The target is a nitroreductase from Actinomycetes.

Target sequence: MNPLRATAVKIGSISWMPNYLPQIVKCDSALQKVTGGRLSLLDIATLPNVTIRVPGRSSGVMRTTRLLAVPDGDDWLIAGSYFGGPKMPQWVFNVRAADSVEISRHQRTWTAVPTELDGDDRADAWQKLRTVWPNFDLYEQRTDRRIPVFRLRPS

Starting minibinder sequence: EEEESEEERRRRRRRRREIEESMKLAKILYKKLLKKLAKFFRKQGGKFGKKELKKYKKFIRKFKRLYRKIKEHILEELEELEED

Backbone model:
Amino acid sequence: MNPLRATAVKIGSISWMPNYLPQIVKCDSALQKVTGGRLSLLDIATLPNVTIRVPGRSSGVMRTTRLLAVPDGDDWLIAGSYFGGPKMPQWVFNVRAADSVEISRHQRTWTAVPTELDGDDRADAWQKLRTVWPNFDLYEQRTDRRIPVFRLRPS
Amino acid sequence: EEEESEEERRRRRRRRREIEESMKLAKILYKKLLKKLAKFFRKQGGKFGKKELKKYKKFIRKFKRLYRKIKEHILEELEELEED
């Protein structure tokens, strides 16, 4: 594992670190704004990531979210963990309602069809996710809600 | 006053090392971010307008505040460990 990623994993595993999640997210948003979307805290931690754009389920307003994302062939795997917090991230509901999402990475944009995984497909994707970010196992222990996992397949 | 068992001393030493490592790791990530931002800013060649520069300064202040809060929390854990 990359030393910077390993460092981020250890910090992210600290039991009280989720208390700072709102501030971390705000800092990351500011970093993305000042760098024109070229840098995110995920990049500093050497974590693979994408930006998704999807209409809000209720409002129809396009919502933009930067997420840790693990490549699997041409597909991308994402999870709605919110660091093991009890609240479901709003993007999960938007993705569930959408026929497709827009993905951006390294100044390229394309469309993908999301599939929410269950059963063996979810278990396989979870293994790939936790290989990149072991704290996903910790988040699963922290919350009673099932963490949703999606496969984003280019269309 | 109760004598601390060898197992308790060993556990305390492990916890102390973990806390100290967490501090060291937080500093490494903090410095890496600052280096990447400095490199990004140099690559733009001063093409930042006043709006971008203001956003950059605001981000730096927010990030330093977040780092300070995390650092203080780690120090509190260390102090609590030493009080035991």

All structures and binding outcomes here are computed predictions, and none comes from an experiment.

Q: Glu77, on the binder's second helix, lies against target Trp16 and hydrogen-bonds to it. What does glutamine in place of Glu77 do?

A: The variant ranks worse than the starting design, which remains the reference, the best design so far. It has no reliably predicted placement on the target, so contacts cannot explain the result.

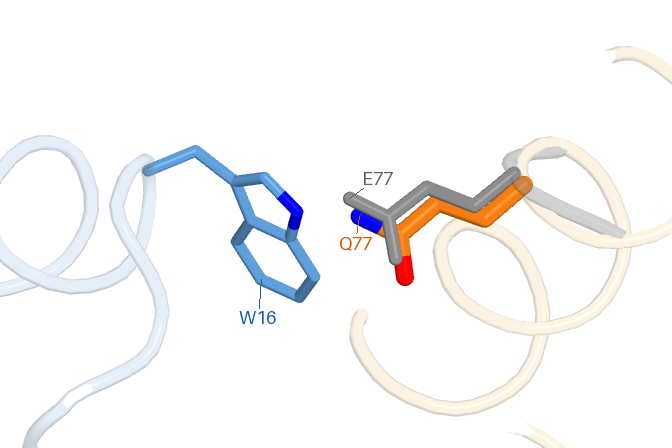
Glutamine in place of Glu77, overlaid on the reference pose by Trp16, with the old side chain gray, the new orange and target residues blue. Dashes in these pictures mark polar contacts in a single prediction; the text follows the consensus of the predictions, so the two can differ.

Q: Lys69, also on the second helix, only grazes target Tyr20 and Gln23. What about aspartate in its place?

A: Predicted binding is greatly improved, and this becomes the reference. Aspartate grazes the same pair, so contacts offer no explanation. Reversing a charge may ease repulsion in this very positive binder.

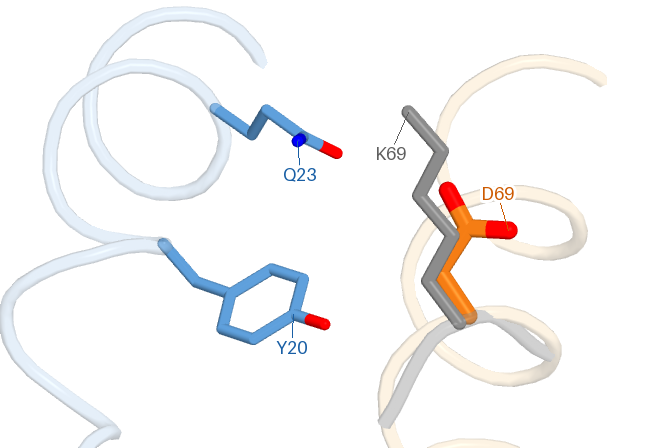
Aspartate in place of Lys69, by target Tyr20 and Gln23.

Q: On that helix, Lys62 brushes target Cys27, and Ile74 rests on target Trp16. How does the binder fare with methionine in place of Lys62 and leucine in place of Ile74?

A: It ranks higher, and both changes are kept. Leucine still meets Trp16, while methionine settles against target Lys26, Cys27 and Ala30. A flexible, nonpolar chain plausibly suits that patch, though either change could be responsible.

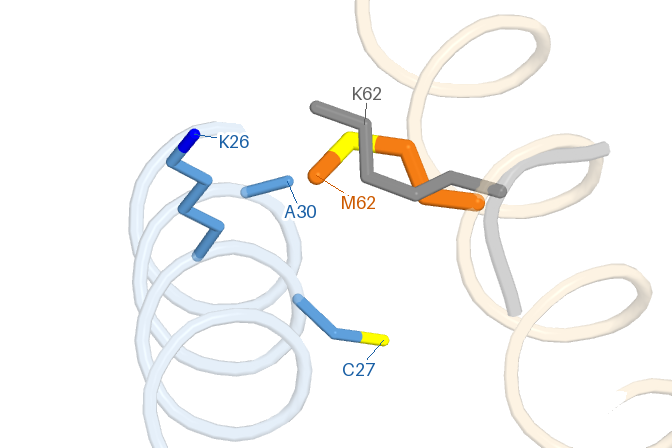
Methionine in place of Lys62, by target Lys26, Cys27 and Ala30.

Q: The binder's first-helix Leu33 touches target Leu41 and Ile44, and its second-helix Leu66 touches target Tyr20, Gln23, Ile24 and Cys27. What follows from isoleucine in place of Leu33 and phenylalanine in place of Leu66?

A: Predicted binding is sharply reduced. Isoleucine keeps only Ile44, phenylalanine keeps only Tyr20 and Ile24, and binder Leu29 and Lys32 lose contacts too. Both replacements are hydrophobic, so shape probably matters at one or both sites.

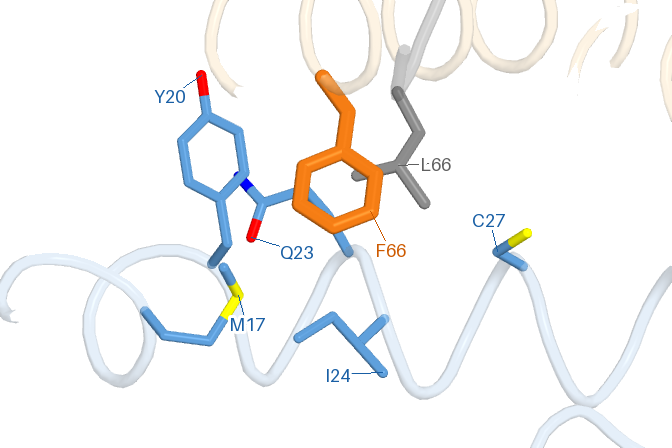
Phenylalanine in place of Leu66, by target Tyr20, Gln23, Ile24 and Cys27.

Q: On the first helix, Phe40 lies on target Thr35 and Arg38, and Phe41 on target Val34. What happens with tyrosine in place of Phe40 and tryptophan in place of Phe41?

A: The design ranks about the same, so the reference stands. Tyrosine hydrogen-bonds to the Thr35 backbone but leaves Arg38, and tryptophan stays on Val34. This patch seems to accept different aromatic rings.

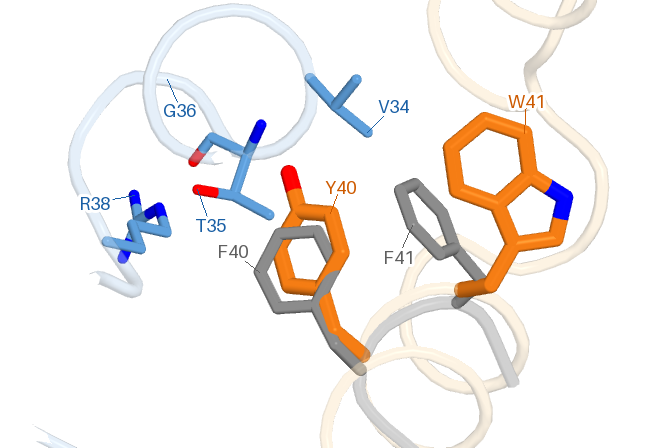
Tyrosine in place of Phe40 and tryptophan in place of Phe41, by target Val34, Thr35 and Arg38.

Q: First-helix Lys32 leans on target Leu4 and Ile44. What does glutamate in its place do?

A: Predicted binding is essentially unchanged, and lysine stays. Glutamate meets the same residues, suggesting that the contact uses the side chain's carbon stem, whatever the charge at its tip.

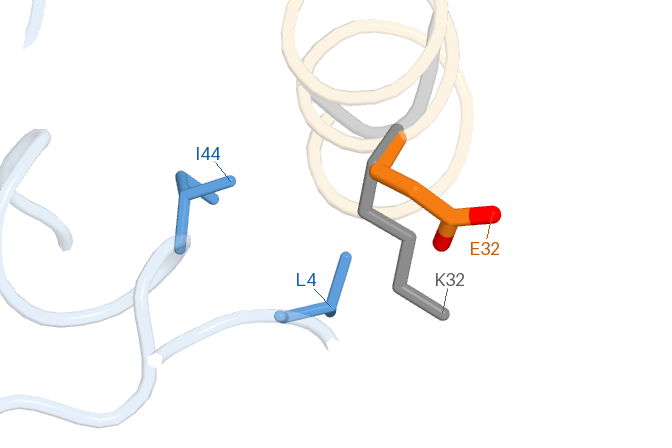
Glutamate in place of Lys32, by target Leu4 and Ile44.

Q: And glutamate in place of neighbouring Leu33, which sits against target Leu41 and Ile44?

A: This ranks far lower. Glutamate holds only Ile44, and binder Leu25, Leu29 and Lys32 also lose contacts. Burying a charge among hydrophobic residues is costly and probably unsettles the helix's fit.

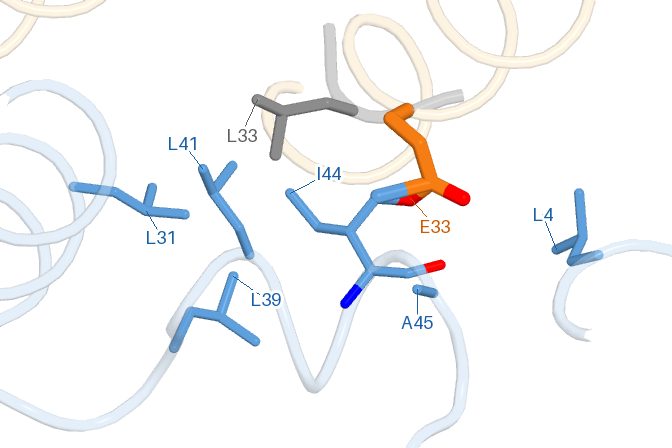
Glutamate in place of Leu33, amid target residues including Leu41 and Ile44.

Q: Earlier in the first helix, Ser22 skims target Ile11 and Ile14, while Leu25 covers target Thr7, Lys10 and Ile11. What comes of asparagine in place of Ser22 and alanine in place of Leu25?

A: The design is predicted to bind better and becomes the reference. Asparagine rests on Ile14, and alanine retains Ile11. Binder Glu21 regains a salt bridge to Lys10 seen in the starting design, and binder Ile28 reaches Thr7. The smaller alanine may let the helix settle closer, but this step does not separate the two changes.

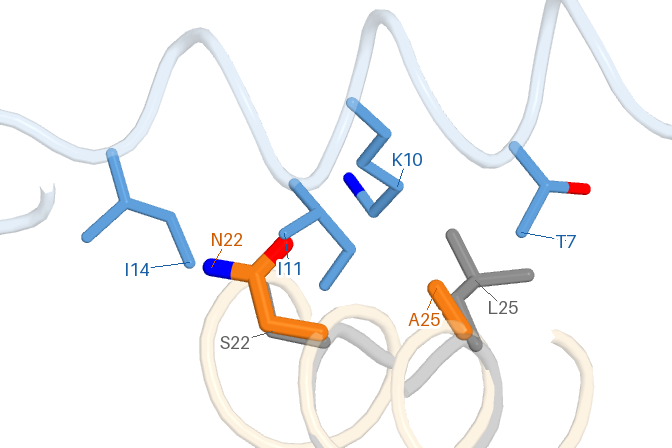
Asparagine in place of Ser22 and alanine in place of Leu25, by target Thr7, Lys10, Ile11 and Ile14.

Q: First-helix Lys36 touches target Ile44, and Glu77 hydrogen-bonds to target Trp16. How about proline in place of Lys36 with arginine in place of Glu77?

A: Predicted binding is much reduced. Proline makes no lasting contact, arginine scarcely reaches Trp16, and contacts shift along both helices. Proline lacks the backbone hydrogen a helix relies on, making it a likely cause, though arginine may contribute.

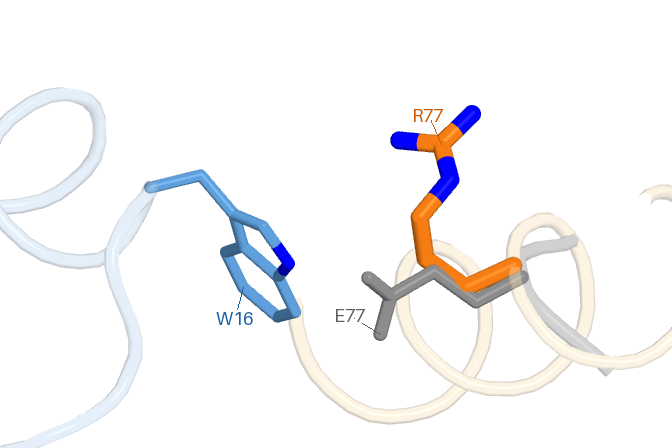
Arginine in place of Glu77, by target Trp16.

Q: First-helix Leu29 nestles against target Thr7, Ala8 and Ile11. What if asparagine in place of Leu29 accompanies arginine in place of Glu77, the partner of target Trp16?

A: The pair ranks far worse, and no bound arrangement can be modelled with confidence. A polar amide may suit the leucine's largely nonpolar site poorly, but its effect cannot be told from arginine's.

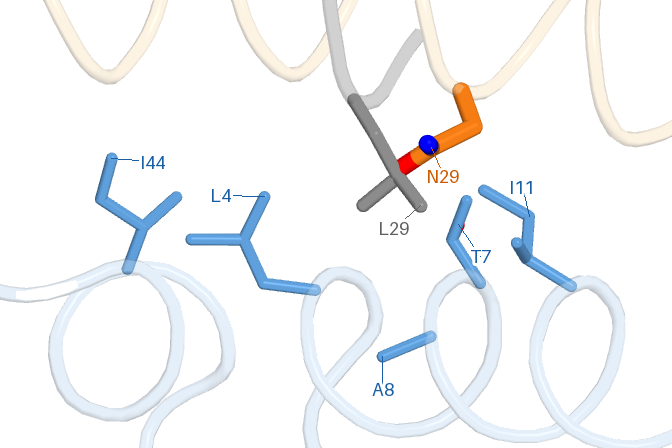
Asparagine in place of Leu29, amid target residues including Thr7, Ala8 and Ile11.

Q: What does tyrosine in place of Phe40, which touches target Thr35 and Arg38, do alone?

A: It ranks about level with the reference and is not kept. Both contacts survive, and a hydrogen bond forms to the Thr35 backbone. That bond may merely replace one made with water.

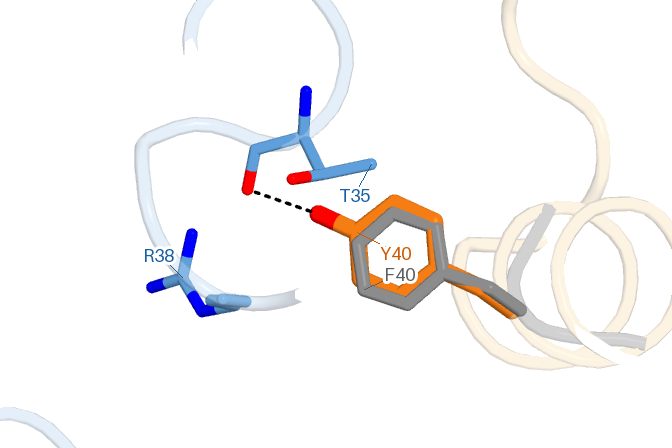
Tyrosine in place of Phe40, by target Thr35 and Arg38.

Q: Second-helix Tyr56 rests on target Val34. What is the effect of alanine in its place?

A: Predicted binding holds about steady, and the reference keeps tyrosine. Alanine hardly reaches Val34, so the ring's contact appears dispensable, perhaps because binder Phe41 also covers that valine.

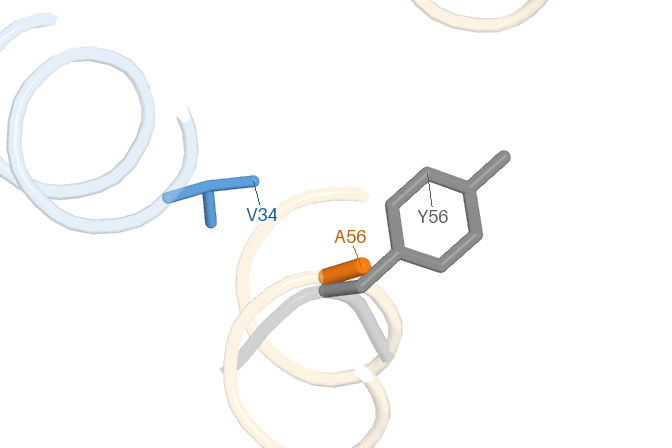
Alanine in place of Tyr56, by target Val34.

Q: On the first helix, Glu21 forms its salt bridge with target Lys10, and Ala26 just brushes target Ile11. What happens with methionine in place of Glu21 and tyrosine in place of Ala26?

A: The variant is predicted to bind worse. The salt bridge disappears, tyrosine presses on Ile11, and contacts rearrange along the helix, with binder Leu33 leaving target Leu41. The lost charge pair, the bulky ring or both could be responsible.

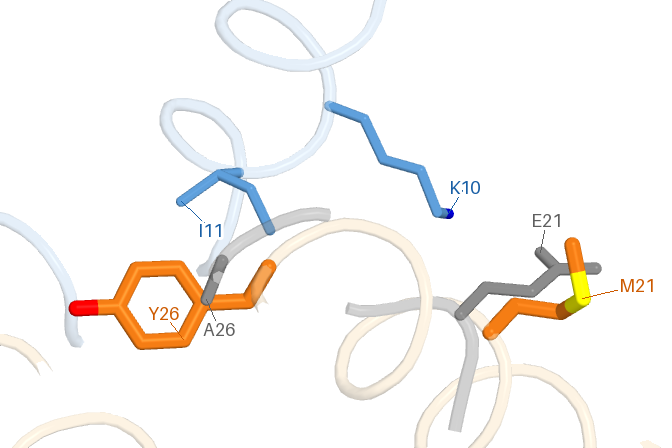
Methionine in place of Glu21 and tyrosine in place of Ala26, by target Lys10 and Ile11.

Q: Given that light touch on target Ile11, what about just valine in place of Ala26?

A: The ranking hardly moves, and alanine stays. Valine makes fuller contact with Ile11, so there seems to be room for a modest side chain but little reward.

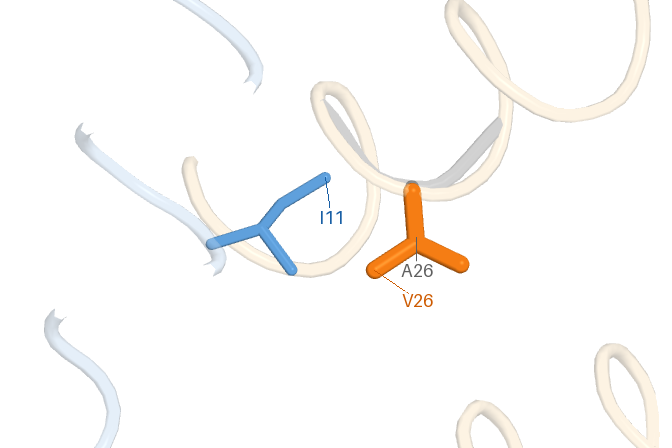
Valine in place of Ala26, by target Ile11.

Q: How does leucine fare in place of Glu77, which both touches and hydrogen-bonds to target Trp16?

A: Predicted binding is about unchanged, and glutamate is retained. Leucine lies on the ring without a hydrogen bond, so nonpolar contact may compensate. Neither bond nor charge appears essential, leaving glutamine's lower rank unexplained.

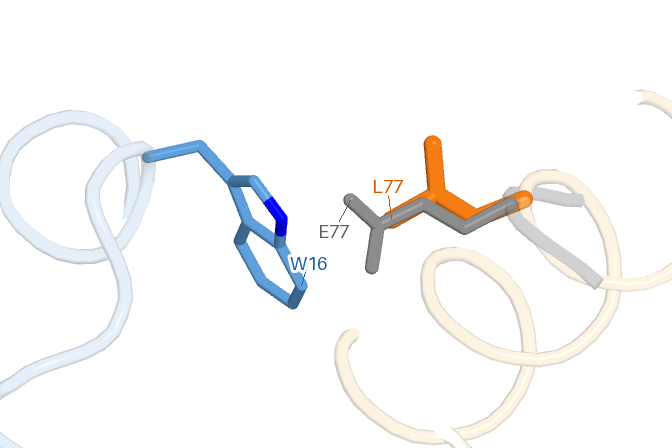
Leucine in place of Glu77, by target Trp16.

Q: Binder Ala26 grazes target Ile11, and Leu29 fits against target Thr7, Ala8 and Ile11. What results from lysine in place of Ala26 and alanine in place of Leu29?

A: The design is predicted to bind far worse. Both new residues only skim the target, and binder Lys32, Leu33 and Met62 lose contacts, despite gains elsewhere. Removing leucine's bulk probably leaves a gap, although lysine may share the blame.

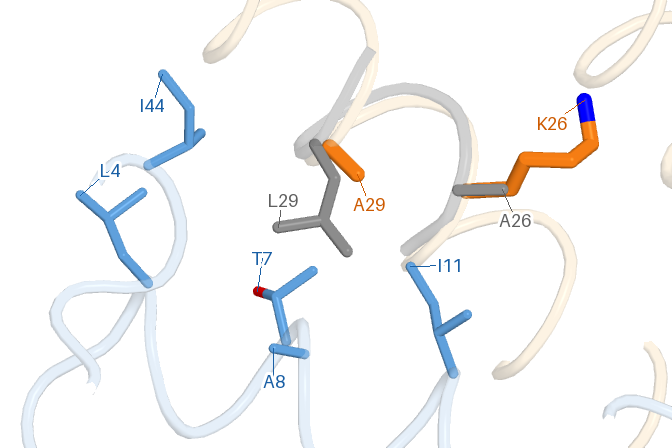
Lysine in place of Ala26 and alanine in place of Leu29, by target Thr7, Ala8 and Ile11.

Q: On the second helix, Ile70 meets target Trp16, Met17 and Tyr20, and Leu74 meets Trp16. What of leucine in place of Ile70 and valine in place of Leu74?

A: This step ranks lower. Both positions keep their partners, so the contacts do not explain it. Altered branching may fit less snugly, or valine may weaken the helix.

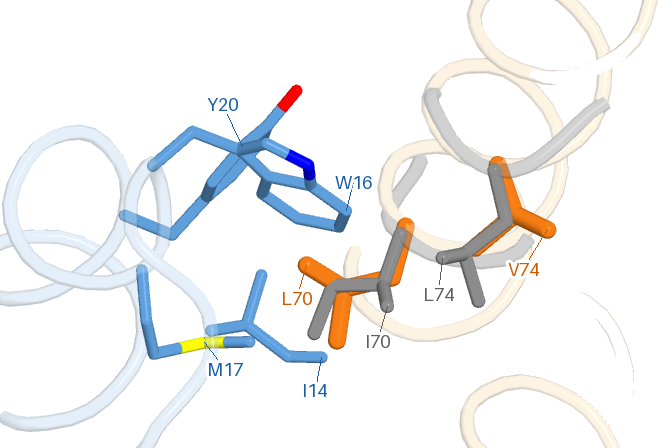
Leucine in place of Ile70 and valine in place of Leu74, by target Trp16, Met17 and Tyr20.

Q: Binder Lys32 touches target Leu4 and Ile44, and Phe41 touches target Val34. What do alanine in place of Lys32 and tyrosine in place of Phe41 bring?

A: Predicted binding is much the same, and neither is kept. Alanine retains only Leu4, and tyrosine has no consistent partner, suggesting that the lost contacts matter little.

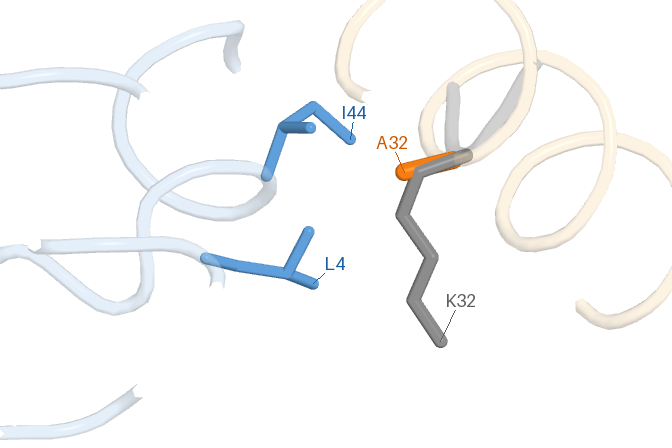
Alanine in place of Lys32, by target Leu4 and Ile44.

The best design overall is predicted to bind far better than the start. It carries asparagine in place of Ser22, alanine in place of Leu25, methionine in place of Lys62, aspartate in place of Lys69 and leucine in place of Ile74.

Final sequence: EEEESEEERRRRRRRRREIEENMKAAKILYKKLLKKLAKFFRKQGGKFGKKELKKYKKFIRMFKRLYRDIKEHLLEELEELEED

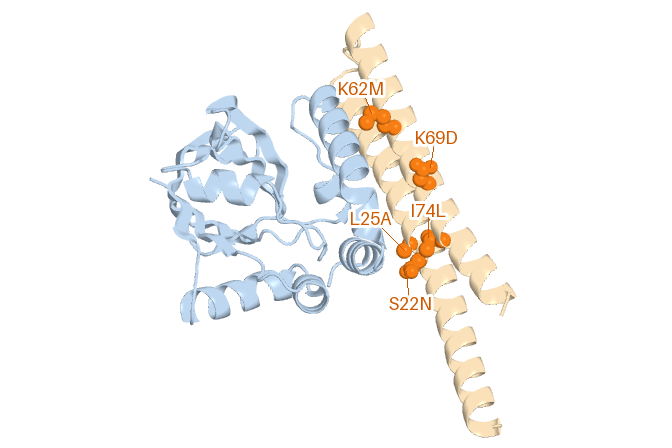
The final complex, with the target pale blue, the binder pale orange and changed side chains as orange spheres.

The predictions favor two helices presenting well-fitted nonpolar side chains to a largely hydrophobic target surface. On the binder's first helix, that means Leu29 against target Thr7, Ala8 and Ile11, and Leu33 against target Leu41 and Ile44. Nearby, they favor Asn22 together with a small Ala25, and an acidic Glu21 facing target Lys10.

On the second helix, hydrophobic Phe59, Met62 and Leu66 surround target Cys27, while Ile70, His73 and Leu74 gather on target Trp16, with His73 also hydrogen-bonding to target Tyr20. Aspartate is strongly favored over lysine at binder position 69, and in the final model it hydrogen-bonds to target Gln23. Position 77 accepts glutamate or leucine, and binder positions 32, 40, 41 and 56 tolerate the replacements tried.

The predictions argue against glutamate at binder position 33 and glutamine at 77. With less certainty, because the changes come in pairs, they also disfavor a small or polar residue at 29, proline at 36, arginine at 77, a bulky ring at 26 alongside loss of the salt bridge, and reshaping the side chains at 33 and 66 or at 70 and 74.